A nanobody against an arginine-rich helical site

Arginine poses a double problem for a binder, because its charged tip needs water or polar partners while its stem can pack like a hydrocarbon. The site considered here, on a DUF3263 domain-containing protein from Gordonia, set several arginines beside a tryptophan and leucines on a largely helical surface. All structures and changes in binding described below were predicted, and none was measured.

The target sequence was: MTVHQLRPNNERRNLPADNQTTPLDFLAQWYRHGGGSDQEIFETFGITSREYFSHILETLDDEHSDFSVATVAAIRSVARRRLWLAS

The starting nanobody was: QVQLVESGGGSVQAGGSLRLSCAASGTISSIALMGWFRQAPGKEREGVAALDVATGDPYYADSVKGRFTVSLDNAKNTVYLQMNSLKPEDTALYYCAALLKGSDDIDRDGPNNYWGQGTQVTVSA

In silico complex, binder last:
């Protein structure tokens, strides 16, 4: 996925308004691939990957009830790596 | 405490290769991530590559993806950066860094970060 302009940004703010894909659901789908590109994150949520992974780490312990312990650990690892490099 | 020592920097022509090494010592069981950052003159330090020490899983900045490979030798507690297809834009002081296990509040300048002294990479056209 490389196209920056697939979604007109009249509703693009820090997080998407439409709720079809939550930040955590997106990462649950993509963590085995490094968490999605900066472009994919921007096209999906309208925010930088730094903002996105910071949000994930802030909320992960409170919002992961449907995921296994192993999946949560893998998600945390991706978010930490991505945020550290971007910080 | 953790100490990091980089080596392997040098000068090459564009298209060349270099391999950087970073040996970690001290309380190494506390390290969660190891990686590489770089700083060109007049620019902010930027992340290049990071590796989860427990799993070996890497992540790369877009500017180096496909050209650089980060890896870890657990027996030697040494992380490597293999740099292929080098470009003049890769010229920078390269720093090895480690992030300790702990808080999810990630900040490269925070107390859970350790840095090497840096090794210079110069890529001439």
């Amino acid at each position: 996925m490389t196209v920056h302009q697939l979604r007109p940004n009249n509703e693009r703010r820090n997080l998407p308004a439409d709720n079809q894909t939550t930040p955590l659901d997106f990462l649950a789908q993509w963590y085995r691939h490094g968490g999605g590109s900066d472009q994919e994150i921007f096209e999906t949520f309208g925010i930088t990957s730094r903002e996105y992974f910071s949000h994930i780490l802030e909320t992960l312990d409170d919002e992961h009830s449907d995921f296994s312990v192993a999946t949560v650990a893998a998600i945390r690892s991706v978010a930490r790596r991505r945020l550290w490099l971007a910080s | 405490q953790v100490q990091l020592v980089e080596s392997g920097g040098g000068s090459v022509q564009a298209g060349g290769s270099l391999r950087l090494s970073c040996a970690a010592s001290g309380t190494i069981s506390s390290i969660a991530l190891m990686g590489w950052f770089r700083q060109a003159p007049g620019k902010e330090r930027e992340g290049v590559a990071a590796l989860d020490v427990a799993t070996g899983d890497p992540y790369y900045a877009d500017s180096v993806k496909g050209r650089f490979t980060v890896s870890l030798d657990n027996a030697k507690n040494t992380v490597y950066l293999q740099m292929n297809s080098l470009k003049p834009e890769d010229t920078a002081l390269y720093y090895c860094a480690a992030l300790l296990k702990g808080s999810d509040d990630i900040d490269r300048d925070g107390p859970n970060n350790y840095w090497g002294q840096g090794t210079q990479v110069t890529v001439s056209a």

Residues were numbered sequentially along each chain, without an antibody scheme. At the outset, binder L33, F37, A50, A97, L99 and I106 surrounded target W84, while CDR2 reached target R81 and R82 and CDR3 engaged target R80. Each variant was made from the working design, the best so far, and compared with it.

According to the model, D107H in CDR3 likely had no effect on binding. Neither aspartate nor histidine kept a steady contact with the target. A close approach of like charges, binder D104 and target D61, disappeared without evident benefit, and the starting design was retained.

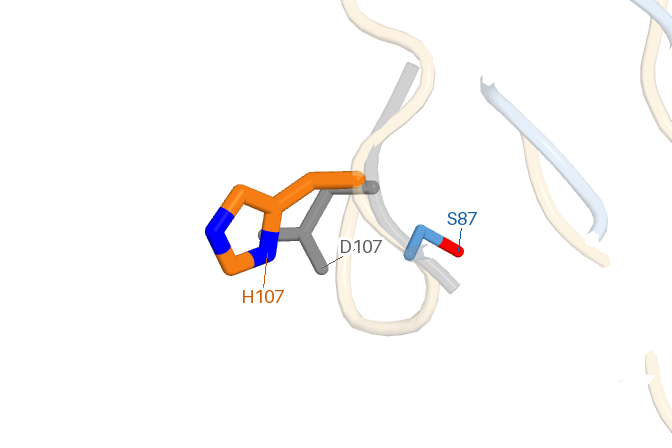
D107H near target S87, with the old side chain in gray, the new one in orange and the target in blue. Only one of the repeated predictions is pictured each time, with dashes for its possible hydrogen bonds; some don't hold up in repeat predictions, and the text doesn't count them.

With D52F/R108L introduced, predicted affinity rose, and this variant became the working design. In CDR2, D52 had hydrogen-bonded to target S77, whereas the phenylalanine lay against target S77, V78 and R81, a patch offering nonpolar surface to a ring. In CDR3, L108 still touched target S87 but lacked the arginine's hydrogen bonds to the backbone of target L85 and S87. Elsewhere, binder G47 gained a backbone hydrogen bond with target L85, and target R81 gained a salt bridge from binder D57 and packing from Y59, while binder L33 and I106 left target R80. Neither mutation could be credited alone.

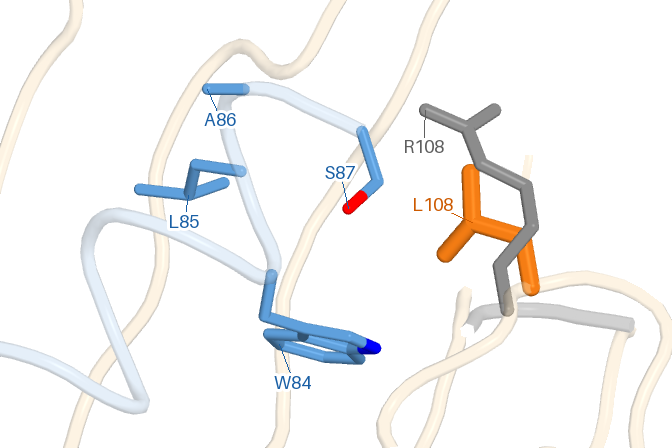
R108L beside target W84, L85, A86 and S87.

Against the working design, the L100V variant was predicted to be the weaker binder. The backbone of L100 in CDR3 had hydrogen-bonded to target R80, which valine only grazed. Branching close to the main chain may have disfavored the loop shape needed for that bond.

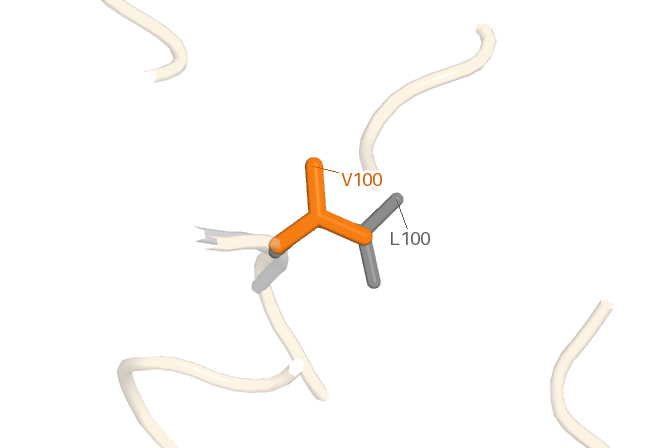
L100V, with no target residue near enough to be drawn.

The model indicated that L51M likely diminished binding greatly. L51 in CDR2 had only brushed target R81, yet the variant could not be placed reliably on the target. So marginal a contact did not explain the loss, and the leucine may instead have supported the loop.

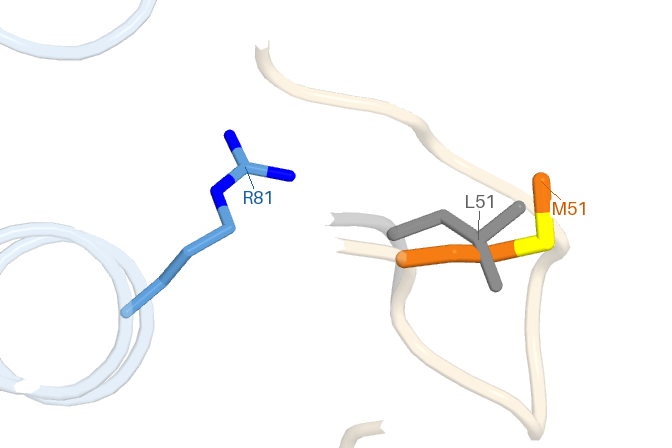
L51M near target R81.

Computed affinity fell sharply with L51K/L99M. Binder L99 in CDR3 had rested against target R80 and W84, while L51 lay at the fringe of target R81, and no dependable complex emerged after their replacement. Lysine brought positive charge toward a basic surface and methionine added flexibility, but their effects were not separable.

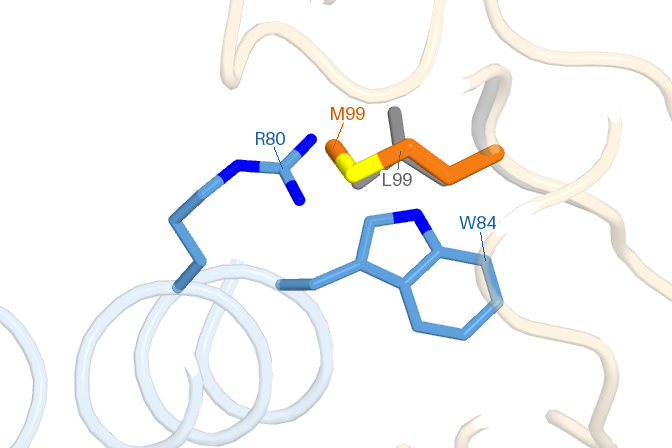
L99M with target R80 and W84, the variant superimposed on the earlier design's pose.

The L99Y variant was expected to bind far more weakly than the working design. Leucine's packing on target R80 and W84 gave way to an uncertain binding mode, suggesting that the space beside the tryptophan could not accept a long, rigid phenol.

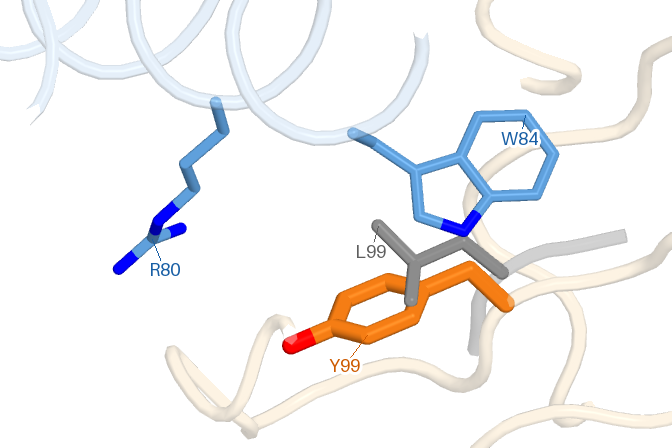
L99Y beside target R80 and W84.

By the model's account, L108K likely diminished binding. Both side chains packed against target S87, so the contacts gave no explanation. A reasonable inference was that an uncharged residue suited this edge of an arginine-rich site better than another cation.

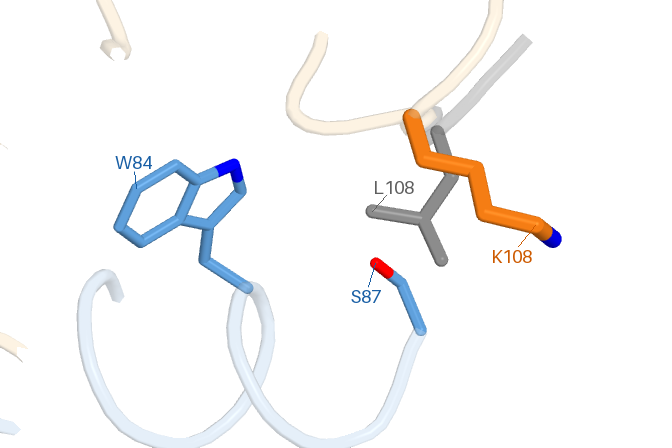
L108K with target W84 and S87.

With L33Y in CDR1, modelled affinity dropped steeply. Tyrosine preserved leucine's packing on target R81 and W84 and added hydrogen bonds to target S77, including its backbone. However, binder A50 lost contact with target R81, and binder F52 with both S77 and R81. The larger ring apparently displaced neighboring packing worth more than the new bonds.

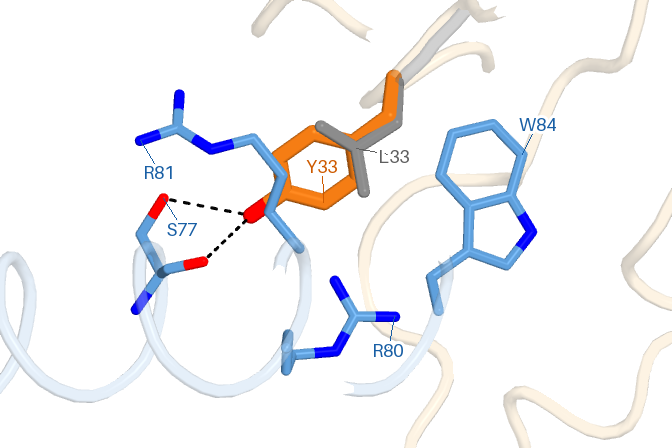
L33Y among target S77, R80, R81 and W84.

Relative to the working design, L51F/Y59W was predicted to be a much weaker binder. Y59 in CDR2 had lain across target G34, R81, R82 and L85 and hydrogen-bonded to R82. Tryptophan kept only the packing on R82 and L85, and binder F51 made no lasting contact. The nanobody shifted, finding new contacts that included target H33 and G34, but binder G47 lost its bond to target L85 and binder A50 left target R81 and W84. Either enlargement could have caused the move.

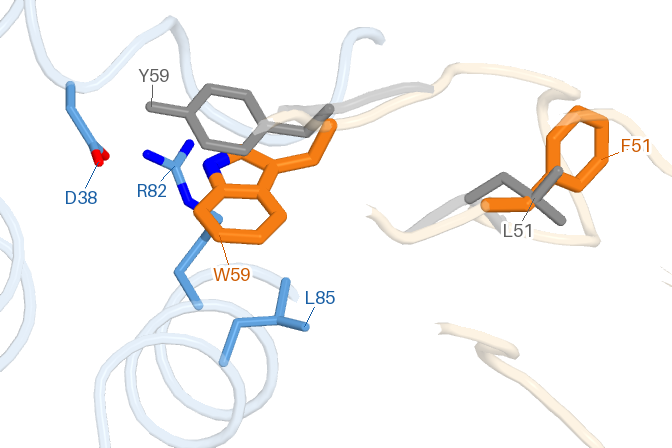
L51F/Y59W with target D38, R82 and L85, the old binder superimposed on the new pose.

The calculations suggested that A50L severely impaired binding. The small alanine in CDR2 had fitted against target R81, W84 and L85 at once, and with leucine no convincing arrangement was found. There was probably little room for more than a methyl group.

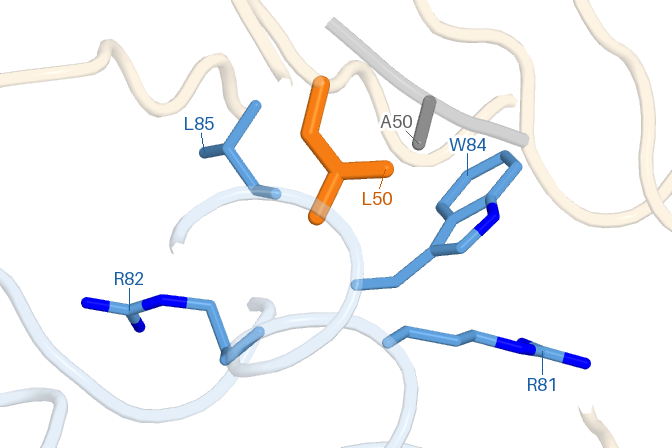
A50L among target R81, R82, W84 and L85.

Introducing F52Y/D57L lowered predicted affinity greatly and left the binder's placement unresolved. Binder F52 had covered target S77, V78 and R81, while binder D57 had held R81 by a salt bridge and a backbone hydrogen bond. Leucine could not pair with that charge, and the tyrosine hydroxyl may have been hard to accommodate, but the share of each remained unknown.

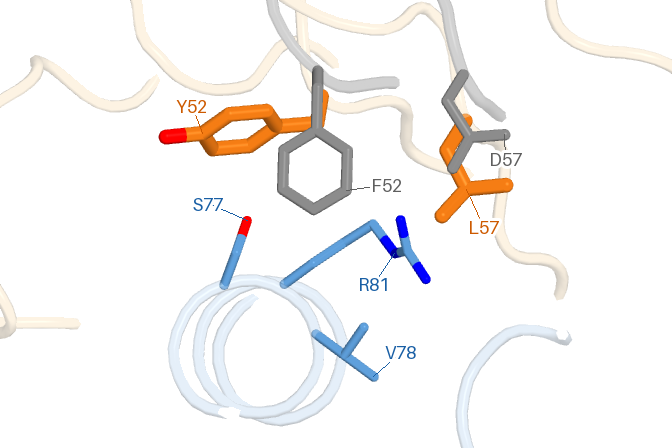
F52Y/D57L beside target S77, V78 and R81.

The Y59I/L99Y variant was computed to bind far less well than the working design. It had no reliable geometry to replace the packing of binder L99 on target R80 and W84, or the broad contact of binder Y59 around target R82. Because L99Y alone had done similar damage, the result said little about isoleucine at position 59.

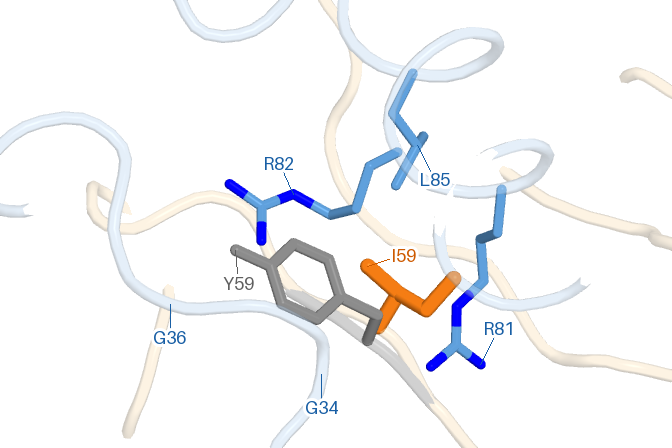
Y59I with target G34, G36, R81, R82 and L85, the variant overlaid on the earlier design's pose.

In the model, N113S likely weakened binding by a wide margin. N113 in CDR3 had hydrogen-bonded to target W84, which the shorter serine scarcely reached. Binder L100 also lost its backbone bond to target R80, and binder I106 its packing on W84, so the asparagine may have helped to position the whole loop.

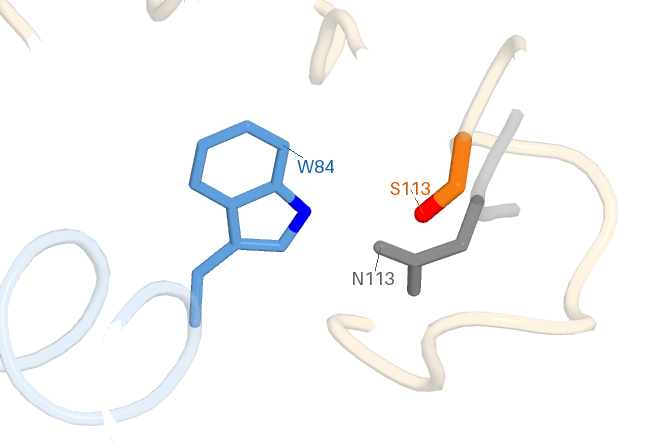
N113S beside target W84.

With A32E in CDR1, expected affinity increased, and the mutation was carried forward. Alanine had made only glancing contact with target R80, whereas glutamate formed a salt bridge with it, and binder I106 regained its packing on the same arginine. Glutamate seemed to have both the reach and the charge to use a partner already nearby.

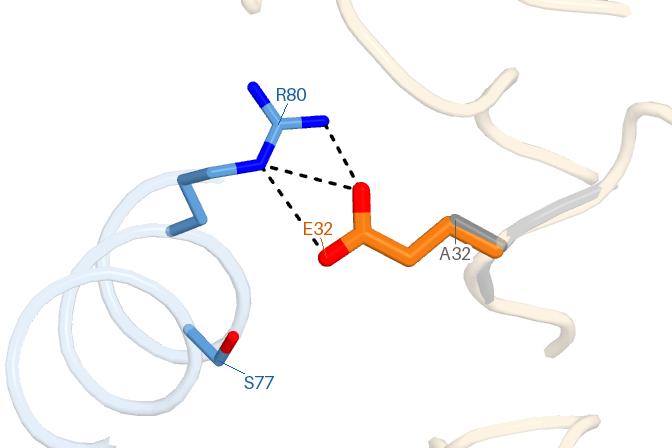
A32E with target S77 and R80.

Compared with this new working design, I106V was predicted to bind about equally well and was not adopted. Valine, like isoleucine at this CDR3 position, packed against target R80, L83 and W84. The extra carbon of isoleucine thus appeared dispensable.

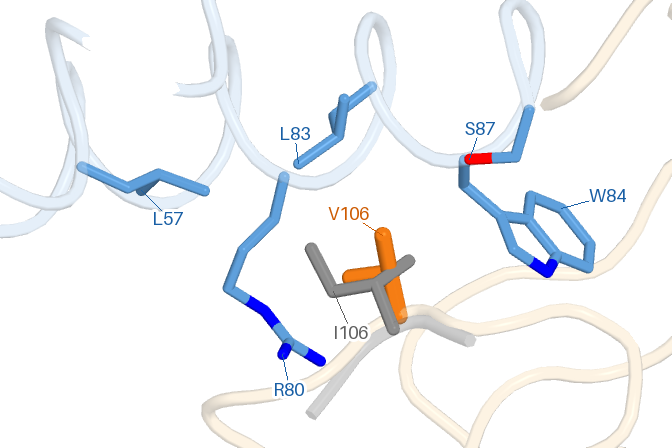
I106V among target L57, R80, L83, W84 and S87.

The model indicated that K101P in CDR3 likely enhanced binding, and it joined the working design. Lysine had made no stable contact, and proline itself hardly met target R80. Around it, however, binder G102 gained a backbone hydrogen bond to R80, and binder D104 gained packing on target L57 and a salt bridge with target R76. Proline may have restrained the loop in a suitable shape, although removing a positive charge near these arginines could also have helped.

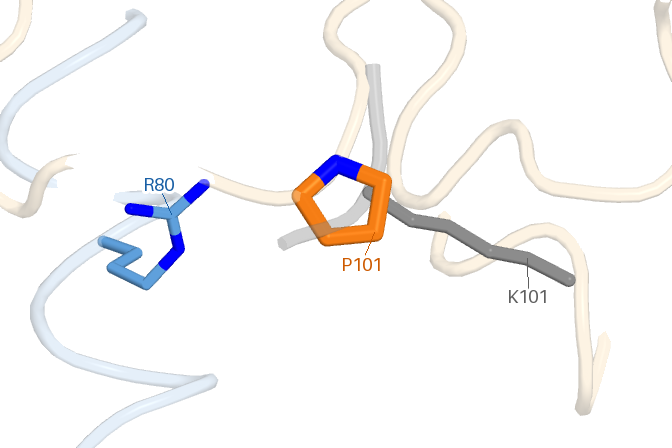
K101P near target R80.

Once F52L was introduced, computed affinity declined. Leucine retained the contacts with target S77 and R81 but no longer reached V78. This suggested that hydrophobicity alone was insufficient here and that the breadth of the ring mattered.

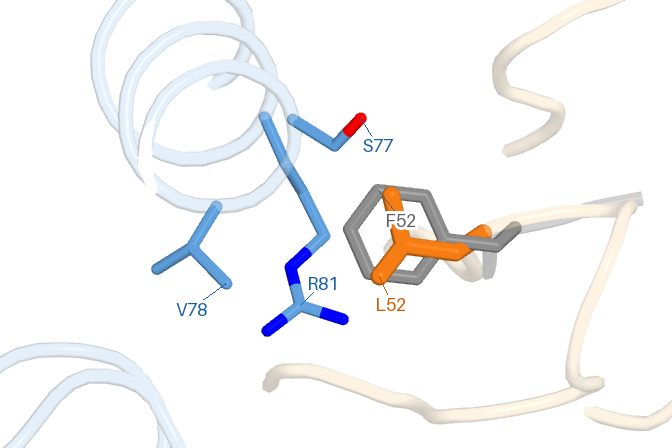
F52L beside target S77, V78 and R81.

The L99I variant was modelled as a far weaker binder than the working design. Leucine had packed on target W84, and isoleucine touched both R81 and W84 in a shifted complex. Binder E32 traded its salt bridge with target R80 for one with R81 and a hydrogen bond to S77, while binder A50 lost target R81 and W84. Merely moving a branch in the side chain apparently upset the fit around the tryptophan.

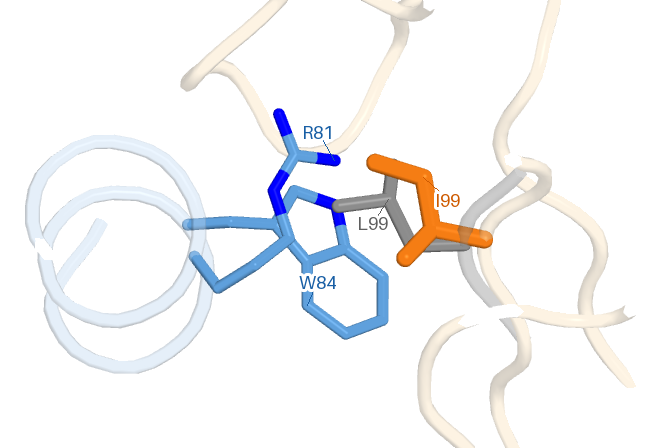
L99I with target R81 and W84, the old binder overlaid on the new pose.

According to the predictions, D57P/L100E likely reduced binding. Binder P57 kept the backbone hydrogen bond to target R81 but could not form the salt bridge. Binder E100 lost leucine's backbone bond to target R80 and only skimmed that residue, despite its complementary charge. Either loss could have accounted for the decline.

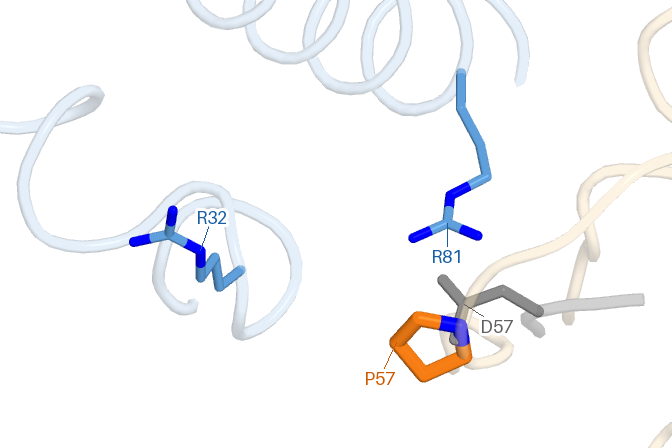
D57P with target R32 and R81.

The best design overall carried A32E/D52F/K101P/R108L. It was predicted to bind far better than the starting nanobody, and its interface was modelled with confidence.

Its sequence was: QVQLVESGGGSVQAGGSLRLSCAASGTISSIELMGWFRQAPGKEREGVAALFVATGDPYYADSVKGRFTVSLDNAKNTVYLQMNSLKPEDTALYYCAALLPGSDDIDLDGPNNYWGQGTQVTVSA

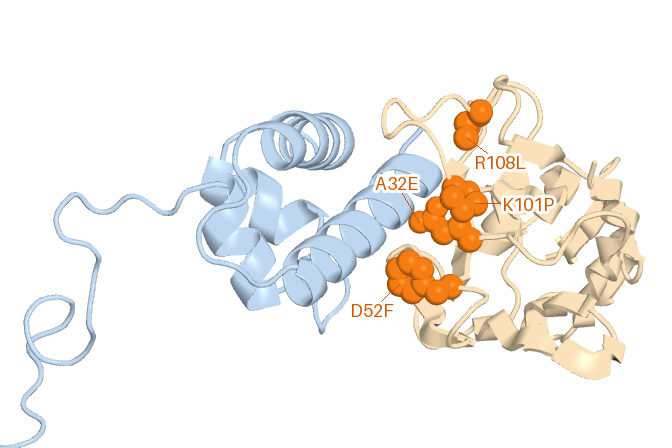
The whole final complex, with the target in pale blue, the binder in pale orange and side chains that differ from the start as orange spheres.

Taken together, the predictions favored a closely fitted nonpolar surface around target W84 and L85, built from binder L33, F37, A50, A97, L99 and I106 and secured by hydrogen bonds from N113 and the G47 backbone. They preferred a small residue at binder position 50, leucine at 33 and 99, and asparagine at 113, while 106 accepted isoleucine or valine. Around this core, the favored design had phenylalanine at 52 spanning target S77, V78 and R81, tyrosine at 59 against target R82, and leucine at 108.

For the target's arginines, the predictions favored well-placed acids, with binder E32 meeting R80, D57 meeting R81 and D104 meeting R76 and R80, supported by backbone bonds from a CDR3 containing L100 and P101. They argued against added bulk or altered branching at binder positions 33, 50 and 99, lysine at 108, and replacement of L51 or L100, whose importance was not apparent from side-chain contacts. New polar bonds were favored where the packing already in place survived.